# Minibinder mutations against a DPANN UPF0113 domain-containing protein

The target was a UPF0113 domain-containing protein from the DPANN group.

Target sequence: MDINSFVKQFDVGLDQSKIVKSGKNYFYASQELQDVRSKIKRDVFSLGIYLGCDSGKHFEPSPALIDIISKLAGAEKFRIFVNEKAETLFLYGRNILEESISRNPNNIKEGLVLIQNDKDENLGYGLFQTQGDDVVIKNLLDKGEYLRKESKKKR

Starting binder sequence: MTFEELKKLIEEAGGDRIFYLEGQPPFRIDEKGRIEFVDGAEPYIIFDDGEKIYIVSPSEIIRFEYDGKELRLLVQ

Modelled complex:
């Protein structure tokens, strides 16, 4: 699926005039930035905001794209809020268990969801799955490398 | 963070710096490279390591980390 099909899953759309594909990579850039790039005769490897890449089989979103989607989506739409323990575990790559959901404003039972902490800060996105009595949100992308402050190498 | 704040952070880090942008391998800016700060209605930064050019919007940078050797710009 392409980037537009991906964002449509959250009932949002991107400004098509700002989408720039370079190889497999998608960027979000104003016309001003695109004009700046057009004057540069060397290869330009990044332009504006990185949105993700086309891996050939599917589109792989960036954390920045998920943030853009969360801002564009309707209030509380697609949102699942998690407690502090689950926020930590999610940022370490773990799935979210039903007991870790602090709020589910739209009573979502399946499908793609935006994972938010109690302050409504986006942590990434997941897939809400129900298999019999088992309910889990699969971790599809988390901001762990960018939000964790843990680094034993600094101390 | 604002364009001015980011500019000051990058300039104060000084010297030989390694930058991390989402979707790109790390790249190094030393004395042969350039960082150009362009102010205006839509400010932006050009990183030029001598081989590759990166044009970055400062409004997307949510965090700056510097450990004396590596400068990490974290985007939303």
């Amino acid at each position: 699926m392409d980037i537009n099909s991906f964002v449509k899953q959250f009932d949002v759309g991107l400004d098509q005039s700002k989408i720039v594909k370079s190889g497999k990579n998608y960027f979000y850039a104003s016309q001003e930035l695109q004009d700046v790039r057009s004057k540069i005769k060397r290869d330009v490897f990044s332009l504006g905001i990185y949105l993700g890449c086309d891996s050939g089989k599917h589109f792989e979103p960036s954390p920045a794209l998920i943030d853009i989607i969360s801002k564009l989506a309707g209030a509380e739409k697609f949102r699942i809020f998690v407690n502090e323990k689950a926020e930590t575990l999610f940022l370490y790559g773990r799935n979210i268990l039903e007991e870790s959901i602090s709020r589910n404003p739209n009573n979502i039972k399946e499908g793609l969801v935006l994972i938010q902490n109690d302050k409504d800060e986006n942590l990434g996105y997941g897939l809400f799955q129900t298999q019999g009595d088992d309910v889990v949100i699969k971790n599809l992308l988390d901001k762990g490398e960018y939000l964790r402050k843990e680094s034993k190498k600094k101390r | 963070m604002t364009f001015e704040e980011l500019k000051k952070l990058i300039e104060e880090a000084g010297g030989d710096r390694i930058f991390y942008l989402e979707g790109q391998p790390p790249f190094r800016i030393d004395e042969k490279g350039r960082i150009e700060f362009v102010d205006g209605a839509e400010p932006y930064i050009i990183f030029d390591d001598g081989e590759k050019i990166y044009i970055v919007s400062p409004s997307e940078i949510i965090r700056f980390e510097y450990d004396g050797k590596e400068l990490r710009l974290l985007v939303q």

Every structure and binding outcome here is a prediction, with no experimental measurement behind it.

## The binder strands facing target residues 32 to 49

The first mutant changed Y to I at position 44, K to Y at 52 and Q to G at 76, and we'd expect it to bind on par with the parent sequence, which was kept. Binder Y44 had rested against target L33 and V36, whereas I44 met E32 and L33. Binder Y52 kept the lysine's contact with target F45 and added D43, while position 76 stayed peripheral. The binder also shifted, so gains and losses may have cancelled.

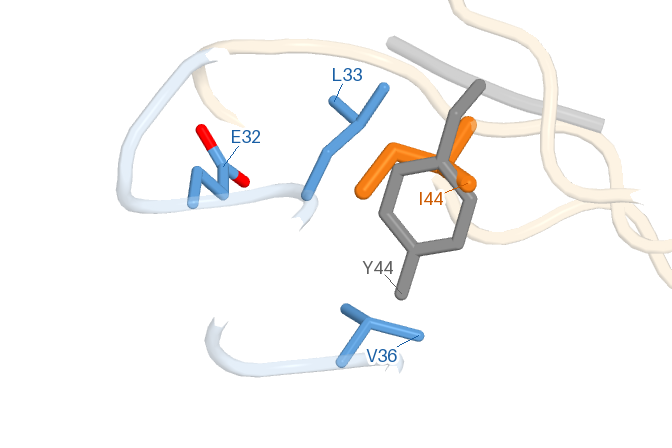
Y to I at binder position 44 beside target E32, L33 and V36, with the old side chain gray, the new one orange and target residues blue. Throughout, dashed lines are the polar contacts of just the one model drawn; the discussion ignores those that don't recur across predictions.

Benchmarked against the parent sequence, I to H at position 53 with R to Y at 63 ranked far lower for predicted binding. Binder I53 had nestled against target I40, R42 and V44 while its backbone hydrogen-bonded to F45, and binder R63 had no stable contact. The mutant could not be placed reliably, but a polar ring plausibly suited that greasy patch poorly.

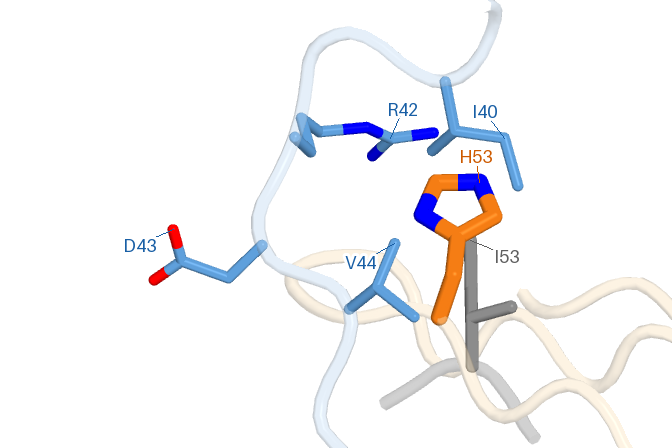
I to H at position 53, with target I40, R42, D43 and V44.

The predicted consequence of S to N at position 57 with R to Y at 63 was stronger binding, making this the new parent sequence. Binder S57 had only grazed target L33 and G48, while N57 settled against G48. Position 63 stayed off the interface, though an indirect contribution was possible. Its tolerance of tyrosine here pointed to H53 as the previous mutant's problem.

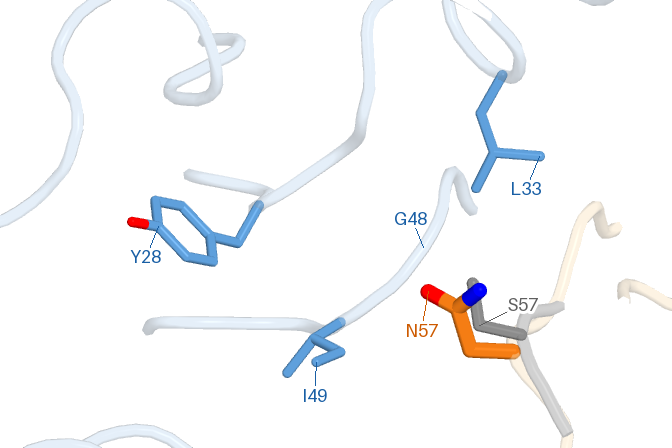
S to N at position 57, with target Y28, L33, G48 and I49.

A mutant with I to A at position 55, E to D at 60 and R to H at 72 underperformed the parent sequence in the predictions. Binder A55 kept the backbone hydrogen bonds to target S46 and G48 but lost isoleucine's packing against V44 and L47. Binder D60 picked up target I49, position 72 stayed out of contact, and the pose moved. Lost hydrophobic packing was a likely cause, though not an isolated one.

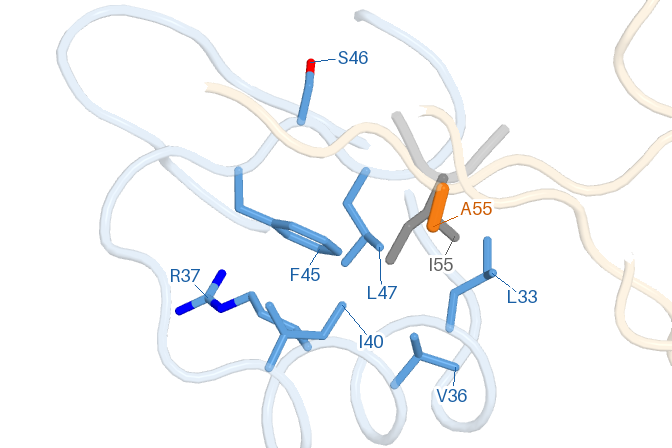
I to A at position 55, with target L33, V36, R37, I40, F45, S46 and L47.

For N to S at position 57 with E to D at 60, we'd expect weaker binding than the parent sequence's. Binder D60 again touched target I49, but S57 let go of G48, and binder E51 lost its backbone hydrogen bond to target R42. The I49 contact evidently did not make up the difference.

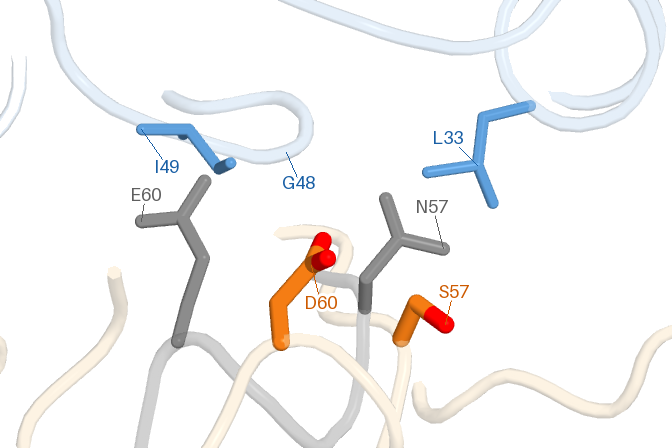
E to D at position 60 and N to S at 57, with the old binder laid onto the new pose near target L33, G48 and I49.

Compared with the parent sequence, Q to I at position 24 ranked lower for predicted binding. Binder Q24 had only skimmed target F27 and S46, whereas I24 leaned on F45, and binder I53 gained a backbone hydrogen bond to target D43. These contacts did not explain the decline, although isoleucine did give up any side-chain hydrogen bonding.

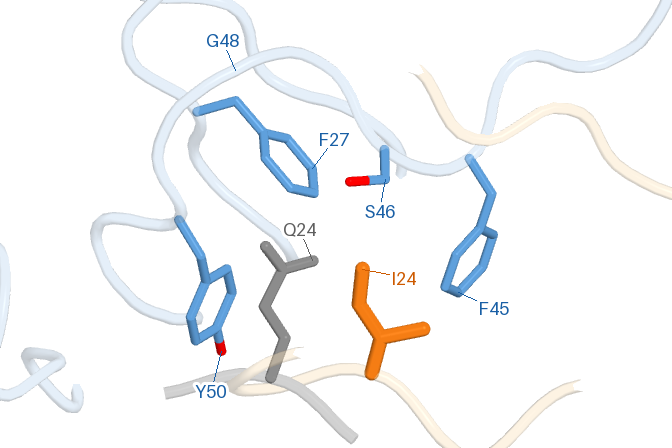
Q to I at position 24, with target F27, F45, S46, G48 and Y50.

Changing K to Y at position 52, I to Y at 55 and R to W at 72 greatly weakened predicted binding. Binder K52 had lain against target F45, I55 against V44 and L47, and R72 had no lasting partner. No trustworthy complex emerged. Since Y52 had appeared in a neutral mutant, crowding by tyrosine at 55 was a reasonable suspect, without clearing W72.

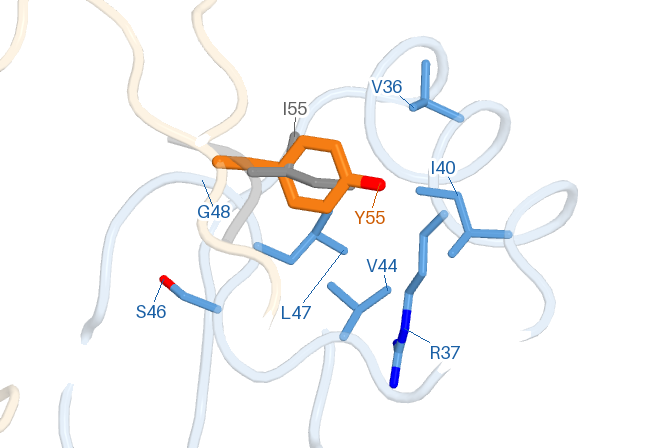
I to Y at position 55, with the mutant laid onto the earlier pose near target V36, R37, I40, V44, S46, L47 and G48.

## The rim near target Y50 and Y146

The single mutation E to Q at position 60 outperformed the parent sequence in predicted binding and replaced it. Binder E60 had held no stable contact, but Q60 lay against target I49 and hydrogen-bonded to the Y50 backbone. Binder N57 also reached target I49, and binder I53 gained a backbone bond to target D43. A neutral amide can donate a hydrogen bond, which a carboxylate cannot, and is easier to bury beside a hydrophobic residue, so both properties probably helped.

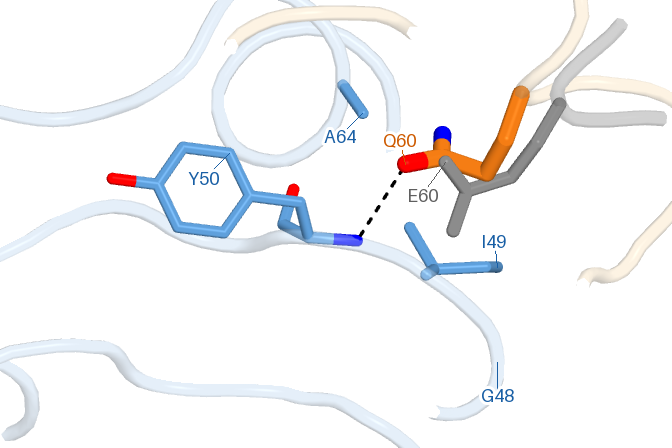
E to Q at position 60, with target G48, I49, Y50 and A64.

With E to P at position 22 and N to S at 57, we'd expect binding to fall below the parent sequence's. Binder P22 still touched target P63 and Y146 but lost glutamate's packing and hydrogen bond with A64. Binder S57 gave up asparagine's backbone bond to target G48 and its packing on G48 and I49. Either loop could have been responsible.

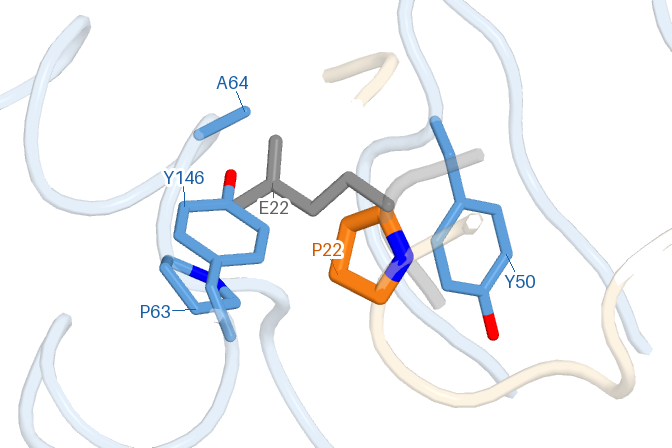
E to P at position 22, with target Y50, P63, A64 and Y146.

Against the parent sequence, E to Q at position 70 ranked about equally for predicted binding and was not carried forward. Binder E70 had sat near the like charge of target E150, while Q70 had no regular partner. Any repulsion relieved was apparently minor, or was offset by contacts lost elsewhere.

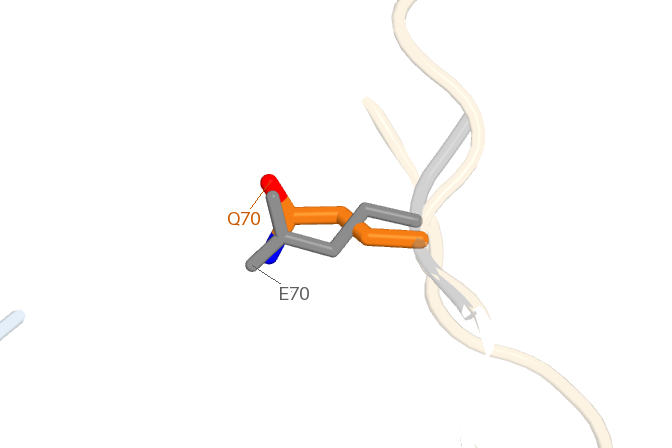
E to Q at position 70, with the old binder laid onto the new pose and no target residue close enough to draw.

## The strand pairing and the target R42 loop

The computed consequence of Y to S at position 54 was weakened binding. Binder Y54 had covered target F45 and S46, whereas S54 only hydrogen-bonded to S46. Binder F27 came into contact with target F45, but binder N57 lost its packing. This single mutation suggested that a broad aromatic surface was worth more here than a small polar contact.

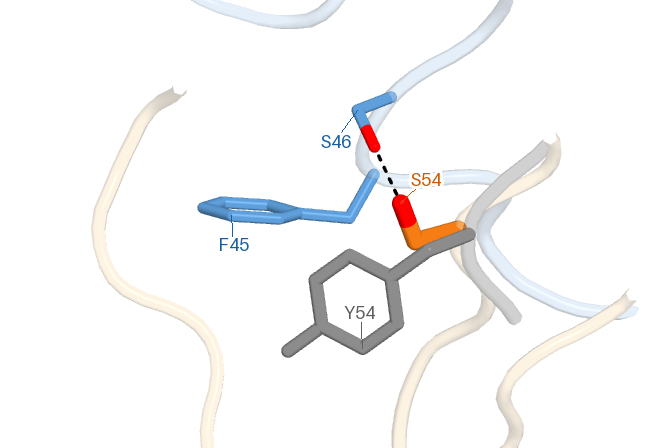
Y to S at position 54, with target F45 and S46.

Combining E to F at position 22, I to N at 53 and Q to F at 60 fell far short of the parent sequence in predicted binding. The pose shifted, and binder F22 spread across target residues including Y50, P63, Y146 and K149. Binder N53 kept its backbone bonds but lost packing against target R42, and F60 kept target I49 but lost the bond to Y50. The wider footprint at 22 did not rescue the combination.

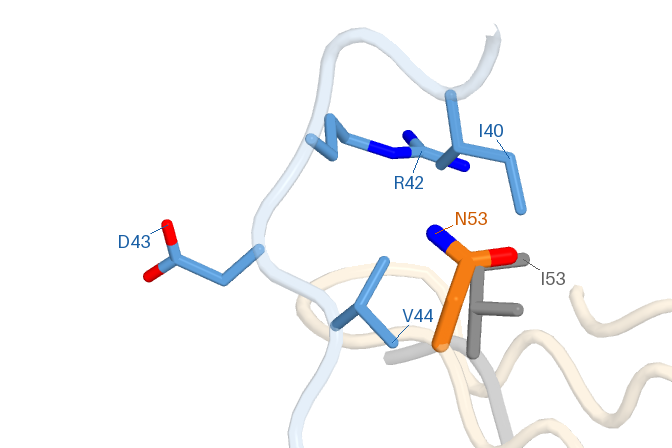
I to N at position 53, with target I40, R42, D43 and V44.

For D to M at position 48 with R to Y at 72, we'd expect much weaker binding than the parent sequence's. Binder D48 had formed a salt bridge with target R42, which the uncharged methionine merely brushed. Position 72 had no persistent contact before or after, making the missing charge pair the likelier explanation.

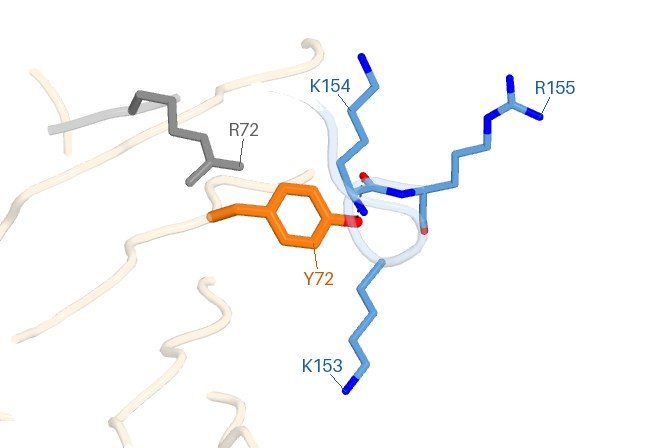
R to Y at position 72, with the old binder laid onto the new pose near target K153, K154 and R155.

Benchmarked against the parent sequence, I to Q at position 53 with I to L at 55 ranked far lower for predicted binding. Between them, the binder's isoleucines had covered target R37, I40, R42, V44 and L47, and the mutant had no dependable placement. Isoleucine's branched shape favors a strand, so these swaps may have harmed backbone pairing as well as packing.

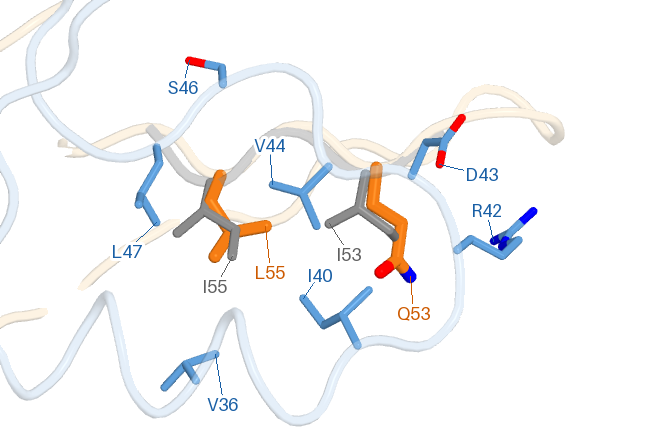
I to L at position 55 and I to Q at 53, with target V36, I40, R42, D43, V44, S46 and L47.

Changing I to F at position 46, D to S at 48 and I to P at 55 sharply weakened predicted binding. Binder I46 had only grazed target V36, but D48 had paired with target R42 and I55 had bonded to the S46 and G48 backbone. The mutant's pose was too uncertain to read. Serine lacks the charge and proline lacks a backbone NH, so either could have disrupted the interface.

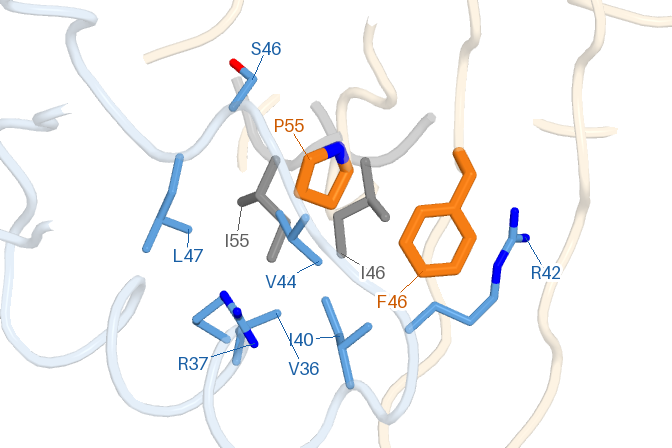
I to P at position 55 and I to F at 46, with target V36, R37, I40, R42, V44, S46 and L47.

## The loops around target G48 and S30

A mutant with N to S at position 57, L to I at 71 and L to R at 73 outperformed the parent sequence in the predictions and took its place. Binder S57 lost target I49 but, unlike in the earlier reversions, kept both the packing and the backbone bond with G48. Neither 71 nor 73 held a target contact, so the contacts did not explain the gain. Staying seated on target G48 seemed to matter more than the choice of serine or asparagine.

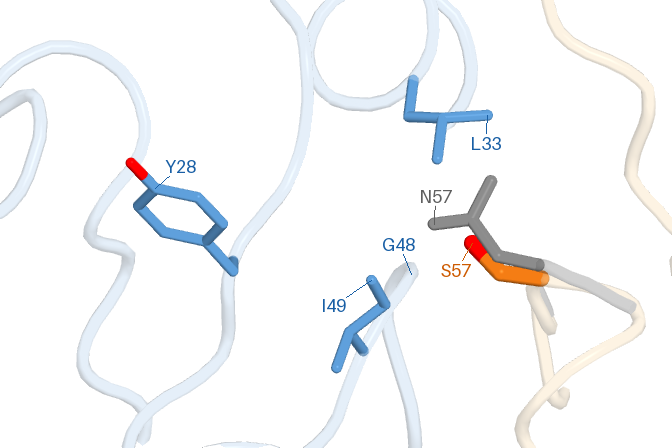
N to S at position 57, with target Y28, L33, G48 and I49.

For E to K at position 42, E to K at 51 and S to T at 57, we'd expect far weaker binding than the parent sequence's. Binder K42 lost glutamate's hydrogen bond to target S30 and its packing on L33, K51 lost the backbone bond to target R42, and T57 came away from target G48. Removing a like-charge pairing with target E32 evidently could not compensate, and the individual costs were not separable.

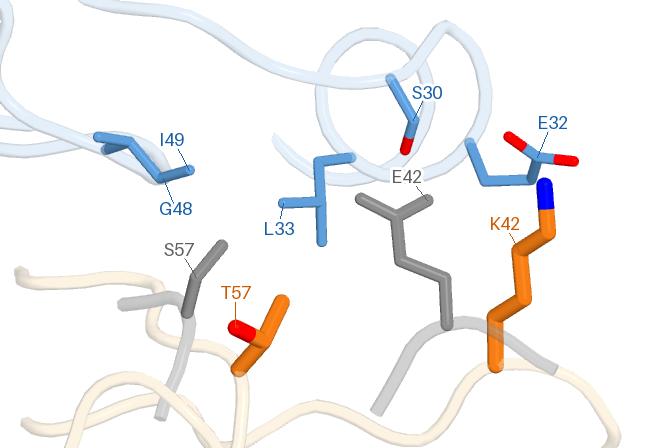
E to K at position 42 and S to T at 57, with target S30, E32, L33, G48 and I49.

## What this target wants from a binder

The best design ranked far above the start for predicted binding and had a confidently modelled interface. It carried E to Q at position 60, R to Y at 63, L to I at 71 and L to R at 73, with serine restored at 57.

Final binder sequence: MTFEELKKLIEEAGGDRIFYLEGQPPFRIDEKGRIEFVDGAEPYIIFDDGEKIYIVSPSQIIYFEYDGKEIRRLVQ

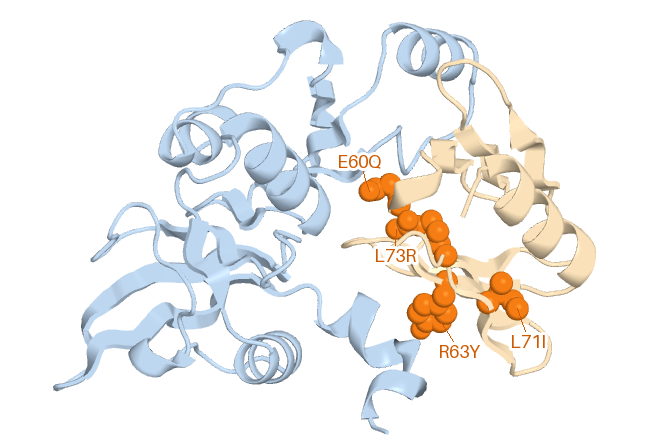
The whole final complex, with the target pale blue, the binder pale orange and side chains that differ from the start as orange spheres.

The predictions favored a binder strand paired with the backbone of target D43 to G48, carrying isoleucines at 53 and 55 against target I40, V44 and L47, and a tyrosine at 54 over target F45. Around that core, they favored an acidic residue at 48 for target R42, serine or asparagine at 57 seated on target G48, and glutamines at 24 and 60 hydrogen-bonding near target S46 and Y50. Binder E42 and Y44 held the target S30 to V36 region, with weaker evidence for their exact identities.

The predictions argued against stripping the ring from 54, putting isoleucine at 24 or leaving an acid at 60. Every mutant that replaced I53, I55 or D48 also ranked lower for predicted binding, although each carried other mutations, so the caution against changing those residues was an inference from the repeated pattern.